Side-chain swaps in a minibinder against a CheW-like protein

The target was the CheW-like domain-containing protein of Acinetobacter gerneri: MNNLIFNQNDHHELQHLITASSGLVDAYMIECFENIPMLLPQNIILSAIDCETDAKLIYWHDQPLAVYPIHHPNRKKGVALVIEAENQSDRFVLLCDAMPKAVRIRISELVDDLEQELSPHIYQVVRFMEQLYQIPDLDTIQAIAQKSKIPA

The starting minibinder was: QRRRIFRRFFRRYARRIFKRLIRKVLEKLESSDGEDSDEARELLSILESLYPAFFGDEDFEEFIRQIRRQ

Modelled complex:
Amino acid sequence: MNNLIFNQNDHHELQHLITASSGLVDAYMIECFENIPMLLPQNIILSAIDCETDAKLIYWHDQPLAVYPIHHPNRKKGVALVIEAENQSDRFVLLCDAMPKAVRIRISELVDDLEQELSPHIYQVVRFMEQLYQIPDLDTIQAIAQKSKIPA
Amino acid sequence: QRRRIFRRFFRRYARRIFKRLIRKVLEKLESSDGEDSDEARELLSILESLYPAFFGDEDFEEFIRQIRRQ
């Protein structure tokens, strides 16, 4: 090992913070059943795992993760998105219909939608390129998923 | 209002990254020899300058203090 404070990954993360602070963001659009799609930064998604939609827990690197389903109720197979958190114990899964779609956004081009109440657990609804997106309250969603992970 | 969107969009992710990067810088600042102190101080200054974009008026020094207690 050398004397460097930051390794290559650390510099990539720092550069990502610098780029994001300028308002240019690589995001994912994630389809939600009976809701407008979610918009999330790409880096918050640690992994995407093919899974069955009846999963109540998903193991990722030997950690059991709670599941919050956003897939169509008739789908039997979907994609589990592992969502980053400040603490590793707070990671959880969004269980989706399909792989999310990449969208590059400029924060300055997002417009608040004044029709604010479309579903619980939304921070706000925004418009970008004439499409509506929700910015979800992931902390509340995580808490709901963790309560639902009973049976243990 | 767009600054609120920005902060909400990144909040969950940014806290982990800031915490990890600051911890590495603080570990170098607290080394006995301190020979990398100037580089570590520069990196900490960069992180401090970026901090309001992600956390607004949240106290950077308190964030550092919480990291040191861990």
């Amino acid at each position: 090992m050398n004397n460097l404070i930051f390794n290559q990954n650390d510099h990539h993360e720092l550069q990502h913070l610098i780029t994001a602070s300028s308002g240019l963001v690589d995001a994912y659009m994630i389809e939600c059943f009976e809701n407008i799609p979610m918009l999330l930064p790409q880096n918050i998604i640690l992994s995407a795992i093919d899974c069955e939609t009846d999963a109540k827990l998903i193991y990722w690197h030997d950690q059991p993760l709670a599941v919050y389903p956003i897939h169509h109720p008739n789908r039997k197979k979907g994609v589990a998105l592992v969502i980053e958190a400040e603490n590793q114990s707070d990671r959880f899964v969004l269980l989706c219909d399909a792989m999310p779609k990449a969208v590059r956004i400029r924060i300055s081009e997002l417009v608040d939608d004044l029709e604010q109440e479309l579903s619980p657990h939304i921070y706000q609804v925004v418009r970008f390129m004439e499409q509506l997106y929700q910015i979800p309250d992931l902390d509340t969603i995580q808490a709901i998923a963790q309560k639902s992970k009973i049976p243990a | 209002q767009r600054r609120r969107i920005f902060r909400r969009f990144f909040r969950r992710y940014a806290r982990r990254i800031f915490k990890r990067l600051i911890r590495k810088v603080l570990e170098k600042l607290e080394s006995s020899d301190g020979e990398d102190s100037d580089e570590a101080r520069e990196l900490l200054s960069i992180l401090e300058s970026l901090y309001p974009a992600f956390f607004g008026d949240e106290d950077f020094e308190e964030f550092i203090r919480q990291i040191r207690r861990q």

Nothing here was measured; the structures and outcomes are all a model's predictions.

1. R12Y, V25W and F54L against the starting design: a large predicted advantage to the start. Binder R12 had lain against target I44, hydrogen-bonded to the backbone of E84 and D90, and formed a salt bridge with D139, which tyrosine cannot do. Binder V25 and F54 had both covered nonpolar surface. The mutant could not be placed reliably on the target, so there were no new contacts to explain the loss.

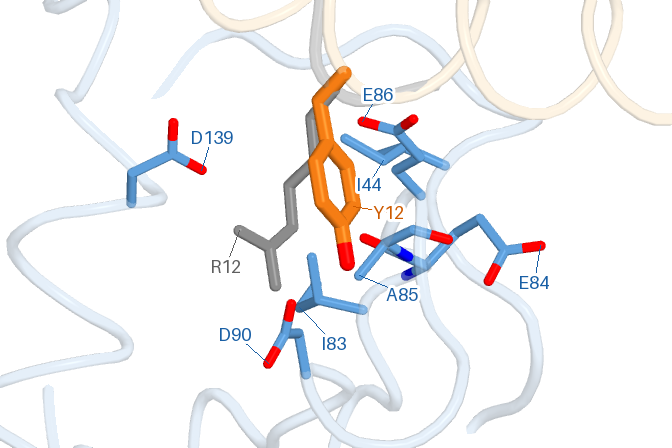
R12Y near target I44, E84, D90 and D139, with the mutant laid onto the earlier pose, the old side chain gray, the new one orange and target residues blue. Each close-up shows one of several predicted models, with close polar atoms joined by dashes; the text goes by what most predictions agree on, which may be fewer bonds.

2. With R8W, K19Y and K24N in place, the binder was predicted to fall far short of the start. The tryptophan reached target L40, I135, P136 and L138 but gave up the arginine's hydrogen bonds to Y123 and Q124. Binder N24 replaced a salt bridge to target D10 with a hydrogen bond, while position 19 hardly met the target. The lost polar contacts may have outweighed the new packing.

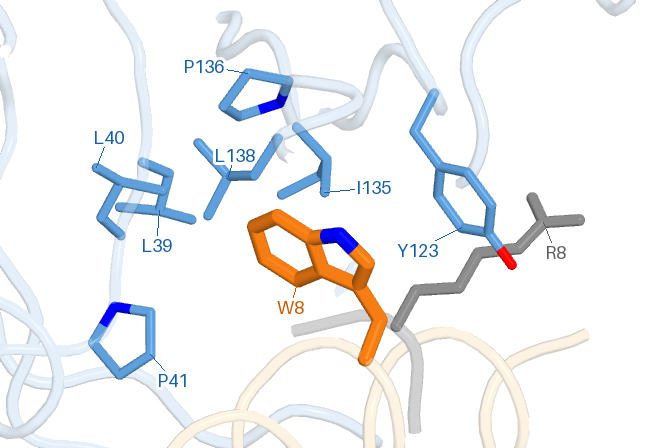
R8W beside target L40, Y123, I135 and L138.

3. Under R16F and E39L, the modelled interface became weaker than the starting one. Binder F16 still lay against target E86, but lost the hydrogen bond to its backbone and the salt bridge to E84. Binder L39 touched target I5 as the glutamate had, so I suspect the aromatic ring, a poor partner for an acidic patch.

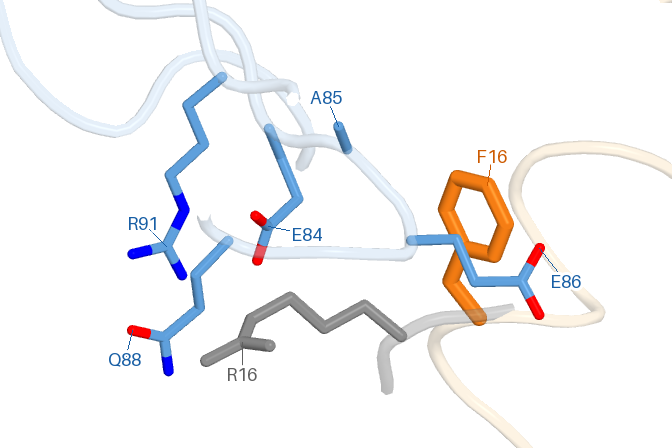
R16F with target E84, A85 and E86.

4. By the model's reckoning, the R8Y and R12Q mutant was a weaker binder than the start. Binder Y8 found hydrogen bonds to the backbone of target P136 and L138, but Q12 retained only the contact with target I44. A shorter, neutral side chain probably could not sustain the arginine's network.

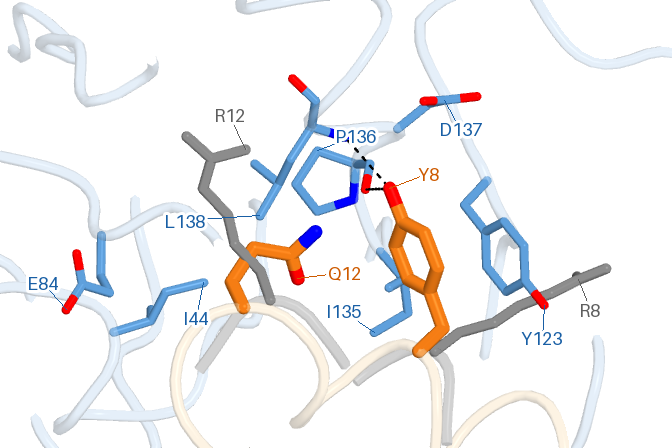
R12Q and R8Y among target I44, Y123, P136 and L138.

5. Introducing F10W, R15S and L50I into the starting binder lowered its predicted affinity. The tryptophan added a contact with target N43 and the isoleucine one with S21, while the serine lost the salt bridge to E86. Binder R8 and R12 also let go of target Q124 and D90. Again, extra packing seemed not to repay lost polar interactions.

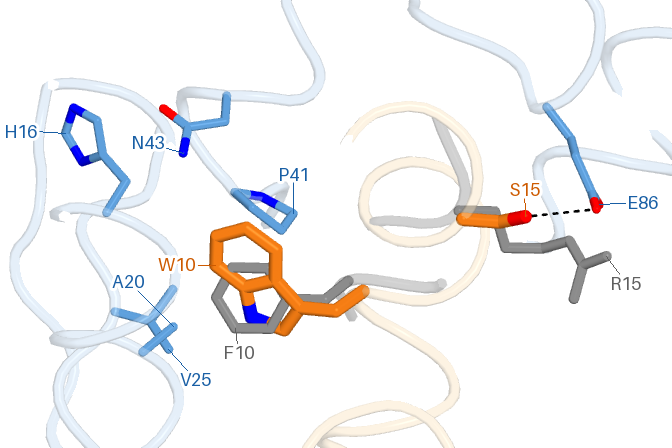
F10W and R15S near target V25, P41, N43 and E86.

6. The L21W and D36N mutant, modelled with the target, looked much weaker than the start. Binder W21 kept the leucine's contacts with target F6, D10 and L14 and added E13, while position 36 stayed peripheral. Binder Y13, K24 and V25 each lost a contact, suggesting that the bulky indole disturbed how the first helix sat.

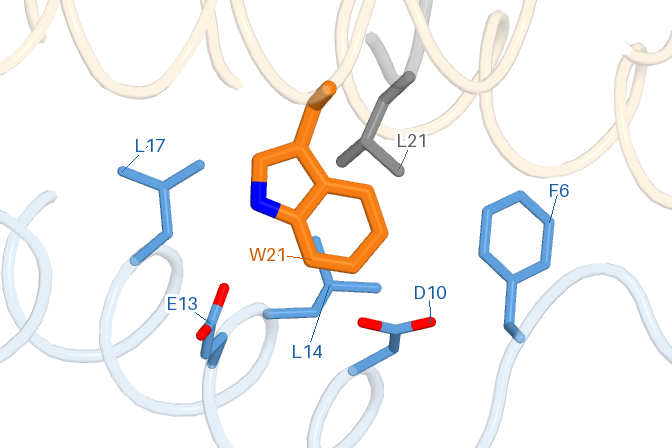
L21W against target F6, D10, E13 and L14.

7. R2P and R3S against the starting design: predicted advantage to the mutant, which became the best design so far. In the binder's N-terminal loop, P2 stayed against target S108 without the arginine's hydrogen bonds. Position 3, previously unengaged, now made a main-chain hydrogen bond with target L110, touched V111 and hydrogen-bonded to D112. Binder F6 moved from target A20 and I107 toward V25, L110 and I135. Proline may have stiffened the loop for the serine to dock, though neither swap was tested alone.

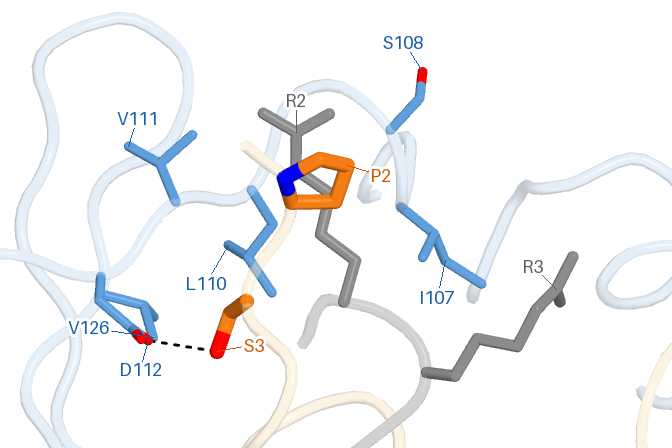
R2P and R3S alongside target S108, L110, V111 and D112.

8. With R7K, L50Q and F54M added, the binder appeared in the model to underperform the best design so far. The lysine preserved a contact with target I107, and the glutamine gained a hydrogen bond to S21. On the binder's second helix, however, F54 had spanned target L17, A20 and S21, whereas methionine reached only A20. That reduced coverage was a plausible cost.

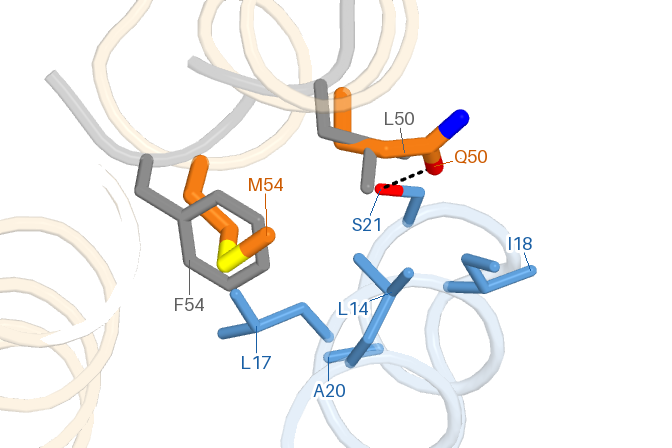
L50Q and F54M facing target L17, I18, A20 and S21.

9. Under F6D and F54W, the computed interface became much weaker. Binder F6 had nestled among target V25, L39, L110 and I135; aspartate, whose charge is costly to bury, found no lasting partner there. The binder's nearby loop also lost its main-chain bond to target L110. Binder W54 still met target L17 and A20, making the aspartate the likelier culprit.

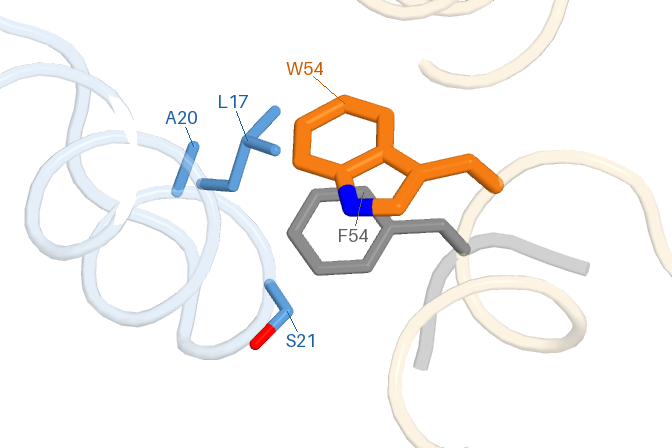
F54W over target L17, A20 and S21.

10. The model rated the I5A, R16Q and K24P mutant a stronger binder than the best design so far, and all three swaps were carried forward. Binder A5 still touched target Q124, and Q16 stayed against target E86 without a salt bridge. Binder P24 exchanged a salt bridge with target D10 for contact with target F6. Elsewhere, binder S3 and Y13 gained packing against target L110 and H16. Proline usually strains a helix and may have reseated this one, but the contacts do not clearly explain the gain.

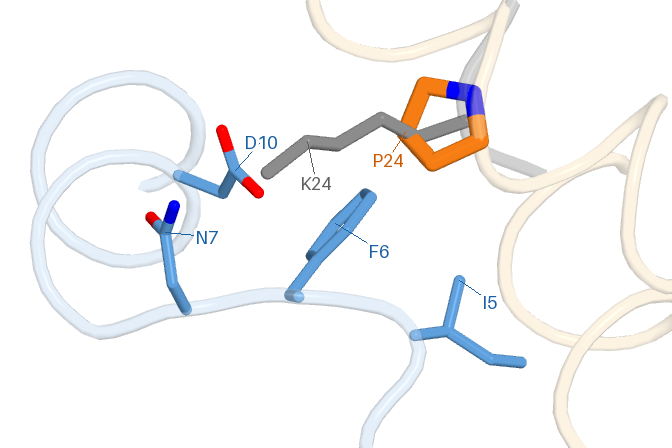
K24P near target I5, F6, N7 and D10.

11. Introducing Q1K and R8Y sharply lowered predicted affinity relative to the best design so far. Binder Q1 and R8 had only grazed the target. The lysine made no lasting contact, while the tyrosine settled against target Y123, and binder F9 left Y123 for target L40. The tyrosine may have displaced its neighbour, though that seems little for so large a loss.

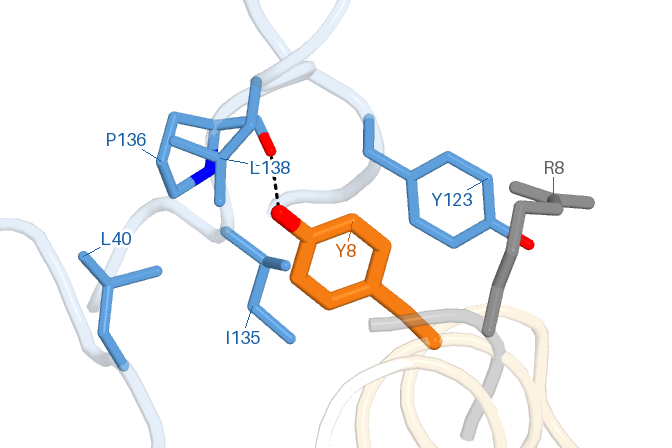
R8Y near target L40, Y123 and I135, with the old binder laid onto the new pose.

12. Modelled in the complex, the F6Y, F9W and F54Y mutant seemed a far weaker binder. Binder Y6 lost target V25, and W9 lost target P41 and Y123 while picking up L40. Binder Y54 kept its packing and added hydrogen bonds to the target backbone. Aromatic character alone was apparently not enough; ring size and polarity probably mattered too.

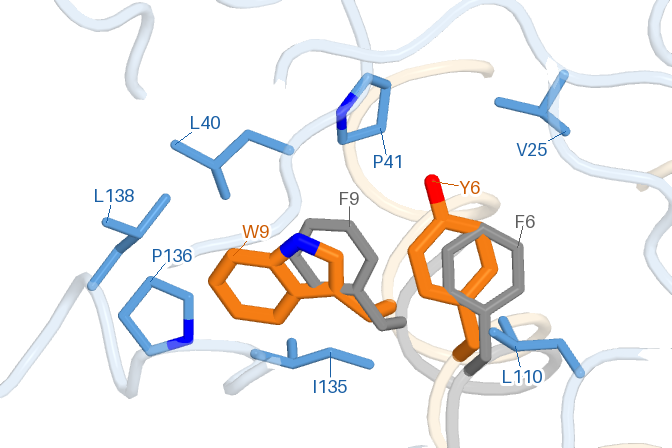
F9W and F6Y among target V25, L40, P41, L110 and I135.

13. F10L and F18G against the best design so far: a large predicted disadvantage for the mutant. Binder L10 kept target V25 and reached I107 but lost A20 and P41. Binder G18 scarcely reached target L17, which the phenylalanine had covered. Both swaps removed hydrophobic surface, and glycine may also have loosened the first helix.

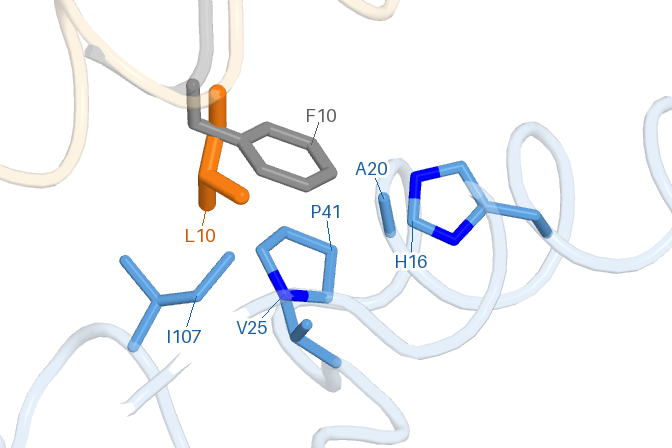
F10L with target A20, V25, P41 and I107.

14. With F6V and V25H in place, the binder was expected to trail the best design so far. Binder V6 touched target I107 and L110 but no longer V25 or I135. Binder H25 hydrogen-bonded to target D10 instead of covering target F6. The pose shifted and the binder's loop lost its main-chain bond to target L110, as with F6D, suggesting that the phenyl ring helped position that loop.

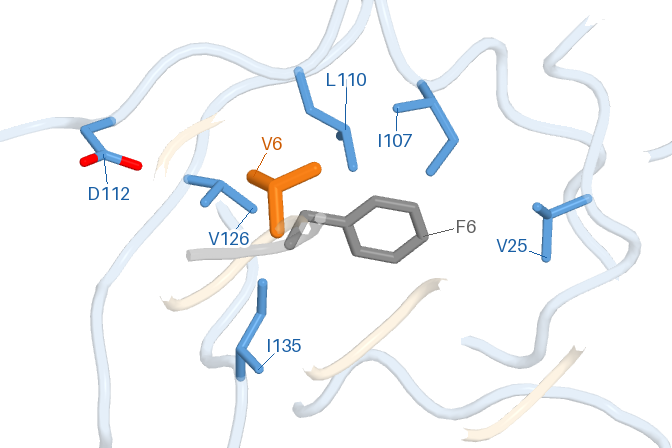
F6V beside target V25, I107, L110 and I135.

15. Under P24M and F54I, the predicted interface weakened. Binder M24 touched target F6 just as proline had, while I54 lost target S21. The contacts that binder S3 and Y13 had gained in mutant 10 also disappeared. This fitted a role for proline in shaping the helix, but could not be separated from the loss of the ring at 54.

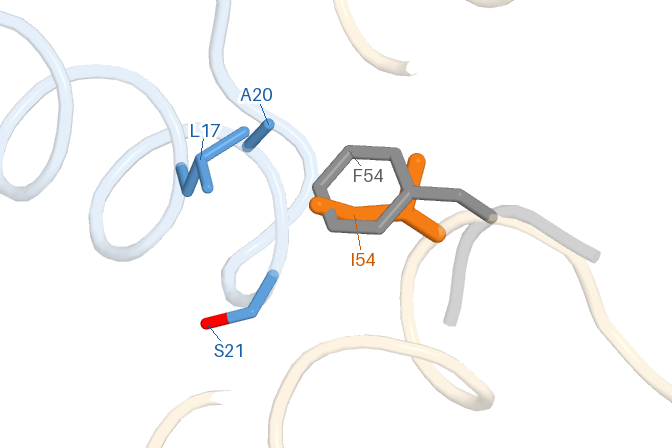
F54I facing target L17, A20 and S21.

16. As the model saw it, the P2V, S3N and L43M mutant bound far more weakly than the best design so far. Binder V2 left target S108, and N3 traded all the serine's contacts for a hydrogen bond to the backbone of target I107. Binder M43 kept target F6 but lost I5. Undoing the loop's attachment was probably the larger cost.

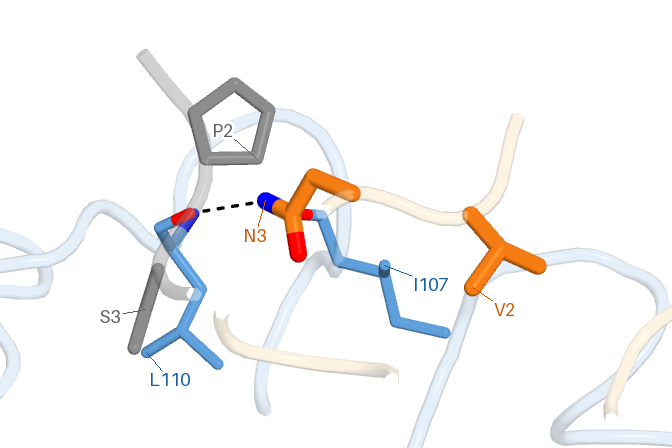
S3N and P2V near target I107 and L110, with the old binder laid onto the new pose.

17. Introducing R8K, E39Q and L43F reduced the binder's computed affinity. Contacts at binder positions 8 and 39 were unchanged. Binder F43 exchanged target I5 for L14 and stayed on target F6, which binder L21 and P24 no longer reached. The larger ring may have crowded them out.

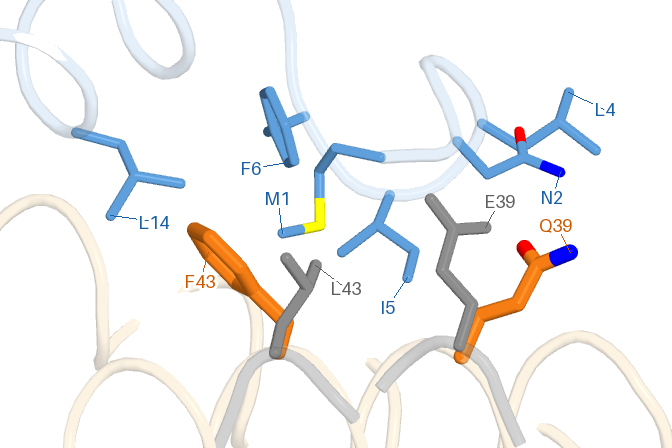
L43F and E39Q with target I5, F6 and L14.

The best design overall was mutant 10, which carried R2P, R3S, I5A, R16Q and K24P and was predicted to bind far better than the start: QPSRAFRRFFRRYARQIFKRLIRPVLEKLESSDGEDSDEARELLSILESLYPAFFGDEDFEEFIRQIRRQ

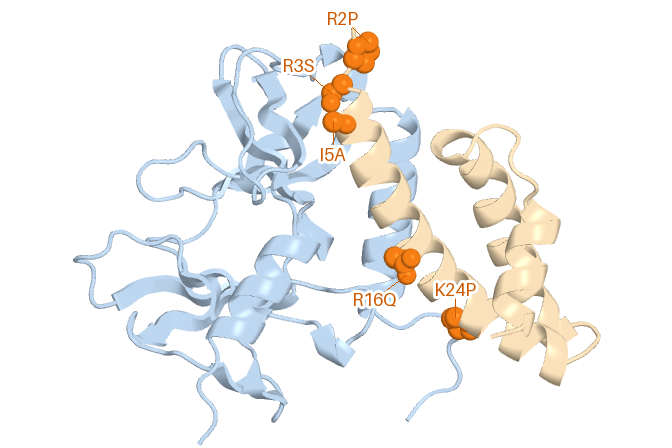
The final complex, with the target pale blue, the binder pale orange and side chains that differ from the start as orange spheres.

The predictions favored a binder with a closely fitted hydrophobic face. On its first helix, phenylalanines at 6, 9 and 10 covered the target surface around V25, P41 and I135, with binder Y13 alongside. Binder I17, F18, L50 and F54 met the target helix around L17, while binder L21, P24, V25 and L43 gathered around target F6.

The favored polar contacts were selective. Binder S3, following P2, fastened the loop to target L110 through D112, and binder R12 and R20 paired with target D139 and E13. Salt bridges from binder positions 16 and 24 were dispensable when glutamine and proline arrived together with A5.

Because the swaps always came in groups, what to avoid remains an inference. The predictions disfavored mutants that replaced the binder's interface phenylalanines, even with other aromatics, put large rings at 8, 21 or 43, removed R12, or replaced the proline and serine of the loop. They favored keeping those side chains over adding bulk or stray hydrogen bonds.